Interviewer: The target is a DUF1828 domain-containing protein from Companilactobacillus: MTSIANDKKKRESKMDNDSYLTFPFEMGTLKEIKIRKIISGDQISLTDDGKVVRELILAGIGLNQVQECATKFGVDFDNQTLTITTDIDHVKMAKDKILQTMLLLATR

The starting nanobody, numbered sequentially along its chain, is: QVQLVESGGGLVQAGGSLTLSCVASGRTSRIYDMGWFRQAPGKEREFVAAIDVHLGGTNYADSVKGRFTISRDDAKNTVYLQMNSLKPEETAVYYCAADALTRSSDGVTPTIYWGQGTQVTVSS

Modelled complex:
Amino acid sequence: MTSIANDKKKRESKMDNDSYLTFPFEMGTLKEIKIRKIISGDQISLTDDGKVVRELILAGIGLNQVQECATKFGVDFDNQTLTITTDIDHVKMAKDKILQTMLLLATR
Amino acid sequence: QVQLVESGGGLVQAGGSLTLSCVASGRTSRIYDMGWFRQAPGKEREFVAAIDVHLGGTNYADSVKGRFTISRDDAKNTVYLQMNSLKPEETAVYYCAADALTRSSDGVTPTIYWGQGTQVTVSS
């Protein structure tokens, strides 16, 4: 995404600039899971901002386990962060994939 | 290409409650967020609450957390703002807003659409 689009969002009061979506699932010390939604052109990215991964690591889950599970669900794992990128027509499915990745790892 | 119509504003005593409604019409299939902003006289428009229309996640300004609730009726393209324990300083024009992905000469970009606003007056 270009810097012009990001500058436009920062100069306007917009609902989605730093929006977190809250889901009522507990993970370690987290009372709820927060997923950041990032809009870039026609793309929508959902990410844990590394926060859920950090809780998984603290619970003894290895980074290789996170990578393997993320790959199974089509979720990117990079820089200790889970991210999935999609479009508006598939964003419900993408949310399910990233949440399923987290919950499967949490129950191992 | 999105029209937003607010309703439900009015006069209420401090400590009271009020529910605002906003109906979206037009090209609503590209809307991904709906929400509320407010503007008191002499102040800048400020964020109040938002809901993701596909995922259902919500976001609130700190000043209204625990007192205001945003919700959505998917079948009617309508969002609601339940405002409880209202304070006189929350007197403002409340605006419905919708973020949508729209095609322009620079490609597909977020565009914000605004309603005309509804007055909420909280008497002390």

All structures and outcomes here are computed, not measured.

How does binding shift, if at all, with the binder mutation His54Asn?

Designer: It is predicted to shift downward. His54, in CDR2, rests against the target's Ile88 and Val91. The smaller asparagine may cover them less well, but the variant cannot be placed reliably.

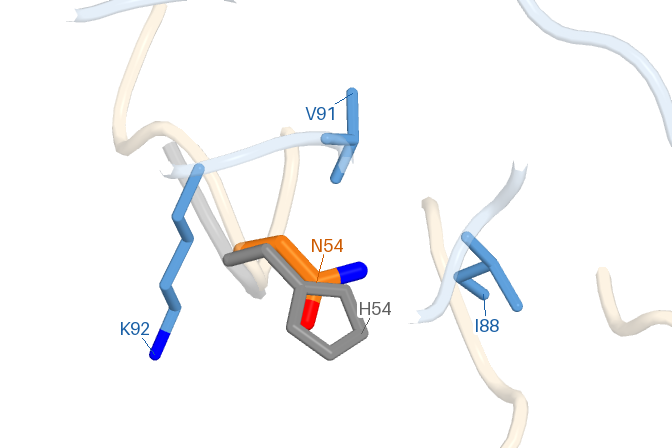
His54Asn, with the old side chain gray, the new one orange, and target Ile88, Val91 and Lys92 blue. These views use one predicted model apiece and draw its polar contacts as dashes; the description keeps to bonds found in a majority of the models.

Interviewer: Imagine Asp33Ala/Met34Glu/Asp106Tyr instead. How does affinity compare?

Designer: Predicted affinity is lower than the parent sequence's. Asp33 in CDR1 forms a salt bridge with target Lys37, while Met34 and Asp106 make little or no contact. Losing that bridge may outweigh relieving repulsion from target Asp16, though the new pose is uncertain.

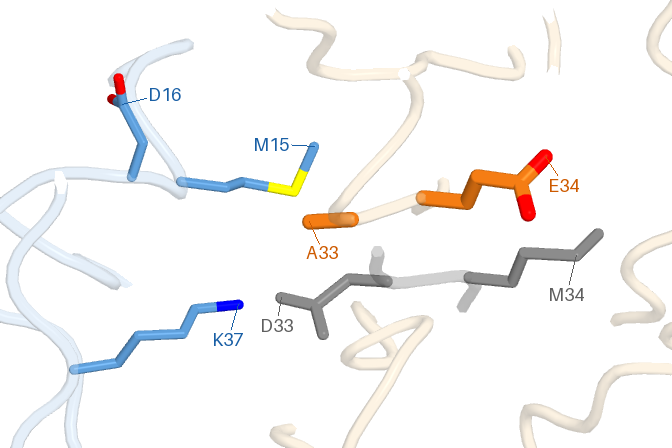
Asp33Ala/Met34Glu beside target Met15, Asp16 and Lys37.

Interviewer: How does Ile31Leu/Ala97Arg/Asp99Glu change affinity?

Designer: It is expected to fall sharply. Ala97 and Asp99 in CDR3 both touch target Met15, and Ile31 only grazes the target. Longer charged side chains could crowd the methionine, but no dependable structure confirms that.

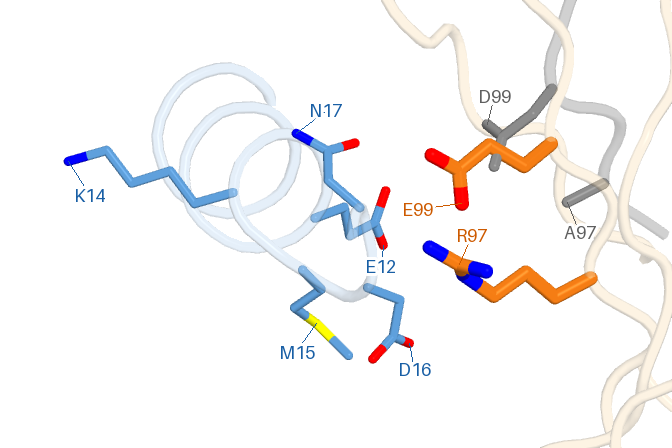
Ala97Arg/Asp99Glu near target Lys14, Met15 and Asp16.

Interviewer: Does binding shift with Val108Leu?

Designer: Downward, in the prediction. This CDR3 valine lies against target Asp42. Leucine may be too long there, although its placement is unresolved.

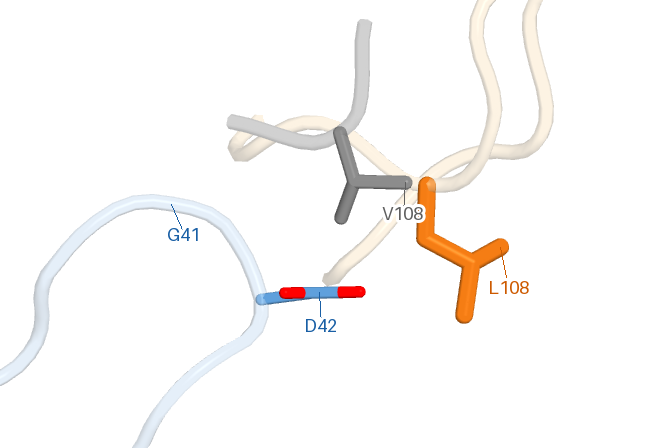
Val108Leu with target Gly41 and Asp42.

Interviewer: Suppose the only difference is Pro110Leu.

Designer: Modelled affinity is lower. Pro110 merely brushes target Lys8, Lys14 and Ile39, and the variant has no clear pose, so contacts don't explain it. Proline's rigidity may help shape CDR3.

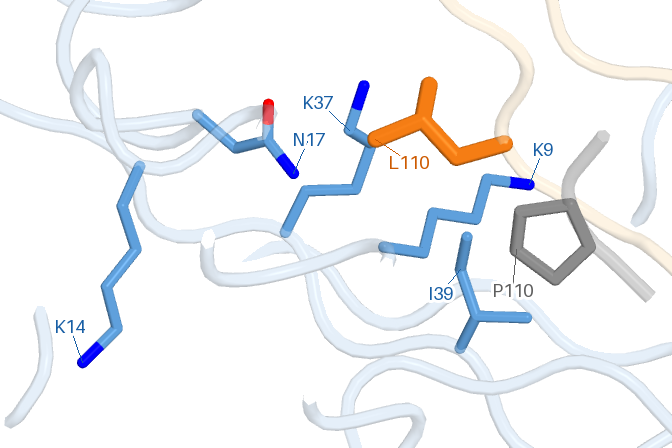
Pro110Leu near target Lys14, Asn17 and Ile39.

Interviewer: What does Asp99Tyr do to affinity?

Designer: It lowers predicted affinity. Tyrosine keeps target Met15 and adds Asp16, while the binder's framework Phe47 reaches target Lys14. Those added contacts leave the drop unexplained.

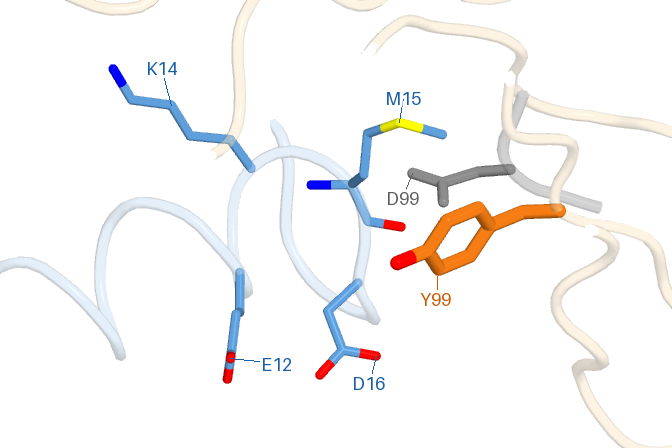
Asp99Tyr with target Lys14, Met15 and Asp16.

Interviewer: Which way does binding move with Asp33Ser/Leu55Met/Gly57Ser?

Designer: The computed shift is downward, with no trustworthy pose. Serine cannot keep Asp33's salt bridge, and methionine may fit Leu55's site differently, but the three effects can't be separated.

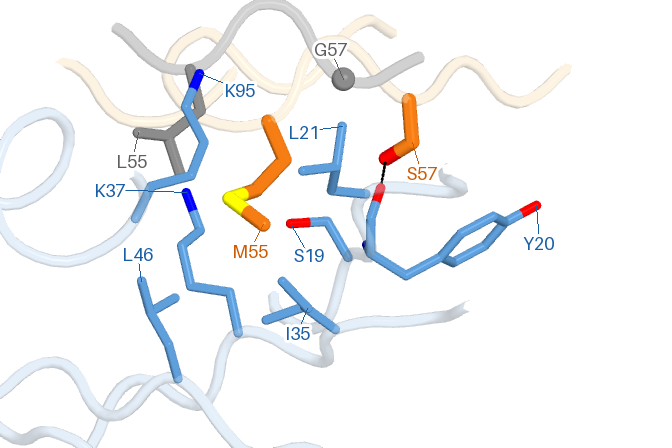
Leu55Met/Gly57Ser near target Tyr20, Leu21 and Leu46.

Interviewer: Picture Leu55Arg alone. How does it compare?

Designer: Far lower in predicted affinity. Leu55 in CDR2 nestles among target Leu21, Val91, Lys92 and Lys95. The variant's pose is unsettled, but arginine would presumably put a positive charge against greasy side chains and two lysines.

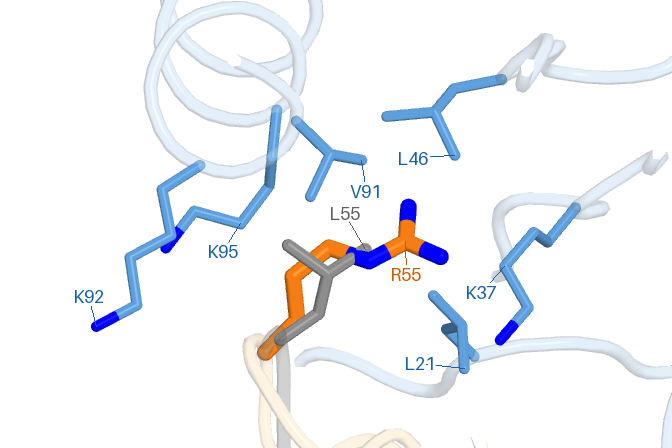
Leu55Arg laid onto the parent's pose, with target Leu21, Val91, Lys92 and Lys95.

Interviewer: How does Leu55Ile/Thr58Tyr/Asp99Arg change affinity?

Designer: It raises predicted affinity greatly, and this becomes the parent sequence. The pose shifts. Ile55 leaves target Lys92 and gains the hydrophobic Phe23 and Leu46. Where Thr58 only skimmed target Tyr20, Tyr58 lies against target Thr22 and Pro24, with a backbone-to-backbone hydrogen bond to Thr22. Arg99 keeps target Met15 and hydrogen-bonds to Asn17 and the backbone of Asp16. Any of the three could contribute.

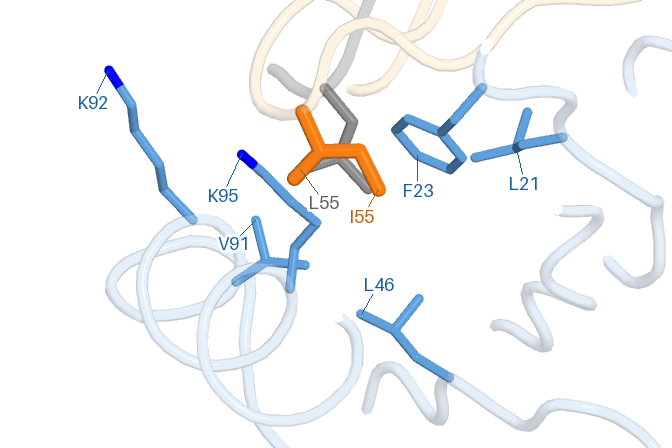
Leu55Ile among target Leu21, Phe23, Leu46 and Val91.

Interviewer: On this parent sequence, how does binding shift with His54Asn?

Designer: Upward this time, by prediction, so it is carried forward. Asn54 keeps target Val91 but releases Ile88, which the binder's Arg30 and Leu101 now contact in place of its Tyr32. Binder Arg99 also loses a close approach to the like-charged target Lys37. The mutation's value apparently depends on its surroundings.

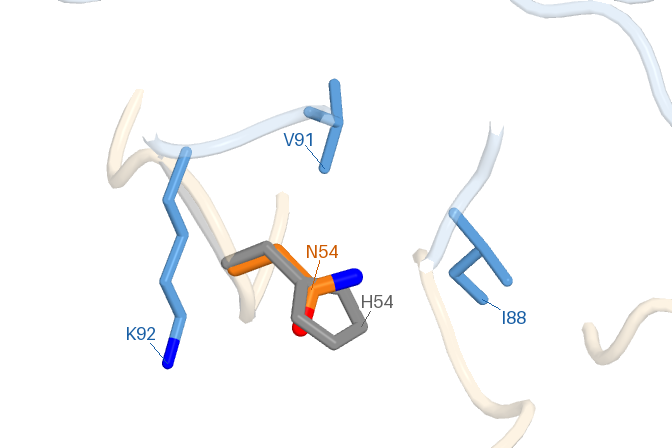
His54Asn with target Ile88, Val91 and Lys92.

Interviewer: Imagine changing only Tyr58Ala.

Designer: Expected affinity is far lower. The backbone hydrogen bond to target Thr22 survives, but the packing against Thr22 and Pro24 disappears, suggesting that the ring itself matters.

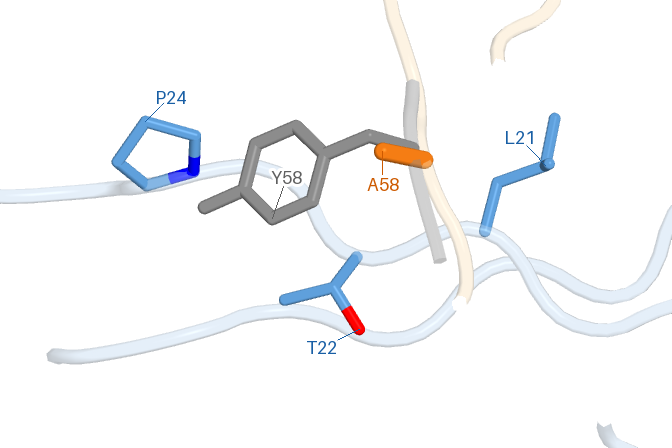
Tyr58Ala beside target Leu21, Thr22 and Pro24.

Interviewer: What is the effect of Gly57Asn/Leu101Gln/Pro110Ala?

Designer: A large predicted loss. Asn57 gains a hydrogen bond to target Thr22's backbone, but the polar Gln101 largely lets go of target Ile88. The pose moves, parting binder Ile55 from target Phe23 and breaking binder Arg30's salt bridge to target Asp42. A replacement bridge to Asp89 seemingly doesn't compensate.

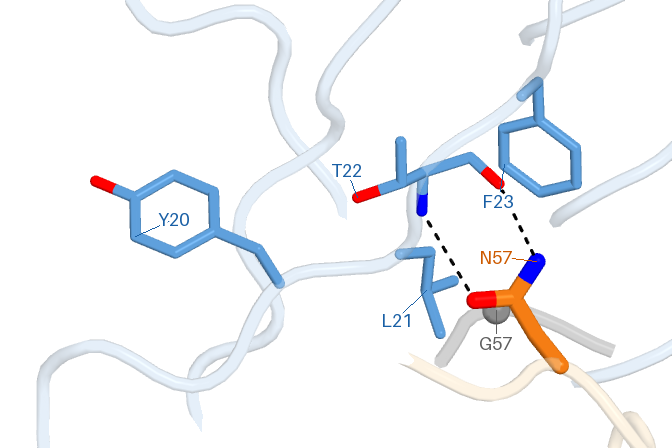
Gly57Asn with target Leu21, Thr22 and Phe23.

Interviewer: Does Ile55Glu shift binding?

Designer: Steeply downward in the model, leaving no reliable pose. Both charges have now fared badly here, probably because burying either against target Leu21, Phe23 and Leu46 is costly.

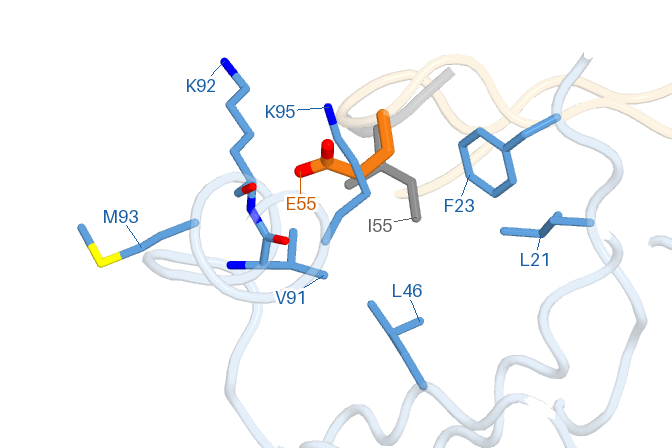
Ile55Glu laid onto the parent's pose, with target Leu21, Phe23 and Leu46.

Interviewer: How would a version with Ala98Val/Arg99Thr/Leu101Tyr compare?

Designer: Its computed affinity is far lower. Thr99 retains a hydrogen bond to target Met15's backbone but loses those to Asp16 and Asn17. Tyr101 trades packing on target Ile88 for a hydrogen bond to Asp42, and position 98 stays peripheral. Shorter reach and lost hydrophobic contact may both count.

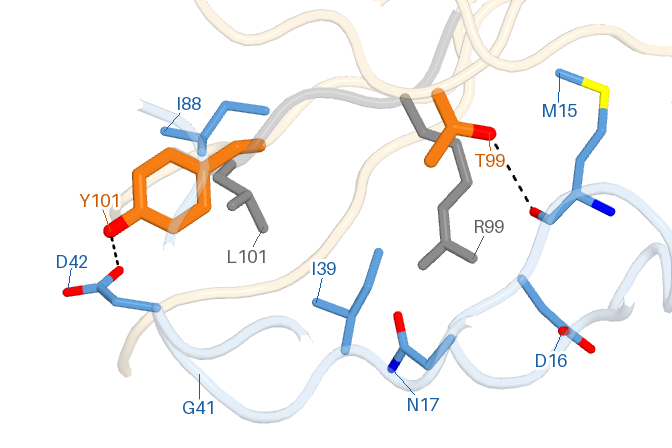
Arg99Thr/Leu101Tyr near target Met15, Asn17, Asp42 and Ile88.

Interviewer: How does Arg30Gly/Ile55Leu/Arg99Asn affect affinity?

Designer: It is predicted to lower it. Gly30 forfeits the salt bridge to target Asp42, Leu55 loses target Phe23 despite gaining a backbone hydrogen bond to Lys95, and Asn99 no longer reaches target Asp16 or Asn17. This round can't single out a cause.

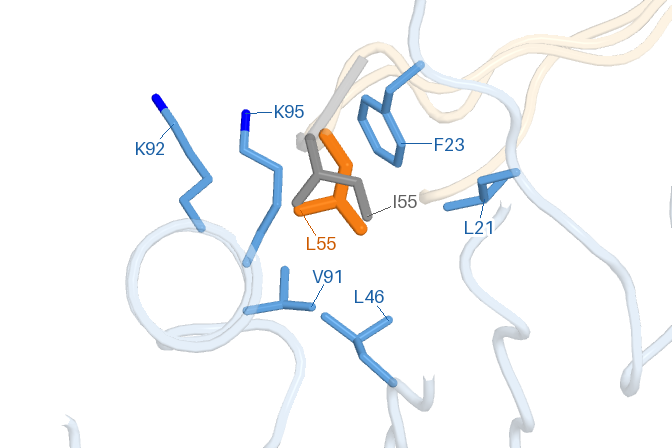
Ile55Leu among target Leu21, Phe23, Leu46 and Lys95.

Interviewer: And how does binding shift with just Arg30Gln?

Designer: The modelled shift is downward. Neutral glutamine in CDR1 only grazes target Ile88 and Asp89, and the bridge to Asp42 is gone, so the positive charge likely helps.

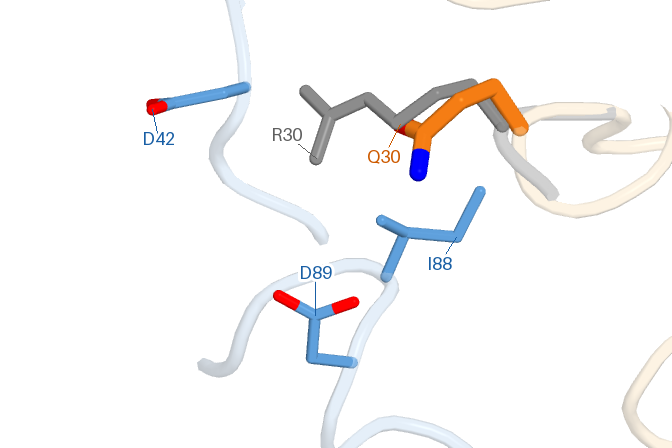
Arg30Gln with target Asp42, Ile88 and Asp89.

Interviewer: Consider Tyr32Thr/Gly107Val/Val108Thr. How does its affinity compare?

Designer: Higher than the parent sequence's, as computed, and the mutations are kept. Thr32 maintains contact with target Ile39, which binder Leu101 now joins. Val107 makes a backbone hydrogen bond to target Asn17, where glycine had no lasting contact, and Thr108 leaves target Gly41 and Asp42. CDR3 may sit more comfortably, though no mutation is isolated.

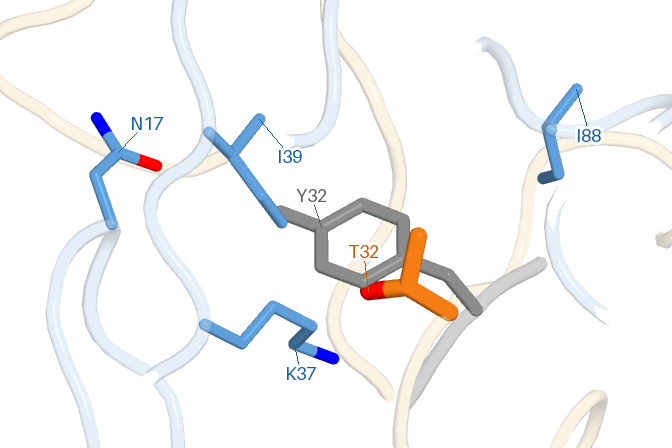
Tyr32Thr near target Asn17, Lys37, Ile39 and Ile88.

Interviewer: Which design is best overall?

Designer: That one, predicted to bind far better than the start. It carries Tyr32Thr/His54Asn/Leu55Ile/Thr58Tyr/Asp99Arg/Gly107Val/Val108Thr: QVQLVESGGGLVQAGGSLTLSCVASGRTSRITDMGWFRQAPGKEREFVAAIDVNIGGYNYADSVKGRFTISRDDAKNTVYLQMNSLKPEETAVYYCAARALTRSSDVTTPTIYWGQGTQVTVSS

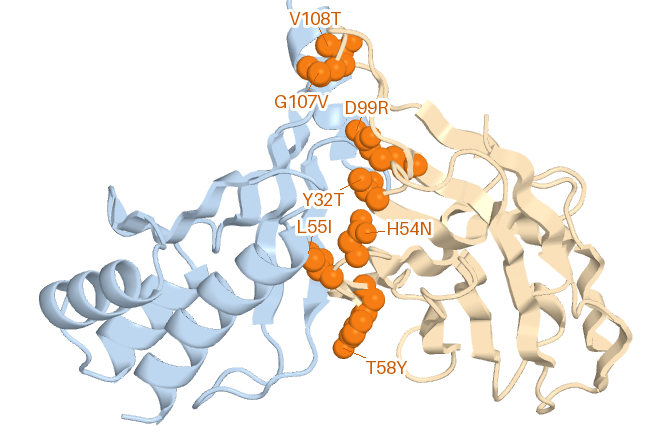
The final complex, with the target pale blue, the binder pale orange, and side chains that differ from the start as orange spheres.

Interviewer: So what does this target want from a binder?

Designer: The predictions favor a hydrophobic anchor in CDR2: isoleucine at binder position 55, among target Leu21, Phe23, Leu46 and Val91, with tyrosine at binder position 58 covering target Thr22 and Pro24. They favor binder Arg30 opposite target Asp42. With less certainty, since these were changed in groups, they favor a long hydrogen-bonding arginine at binder position 99 near target Asn17, and leucine at 101 against target Ile39 and Ile88.

The best model also keeps binder Asp33 and Asp52 paired with target Lys37, and binder Phe37, Ala50 and Ala97 around target Met15. On the binder, asparagine at 54 helps only after the changes at 55, 58 and 99. The predictions argue against either charge at 55, removing the ring at 58, neutralizing 30 or replacing Pro110.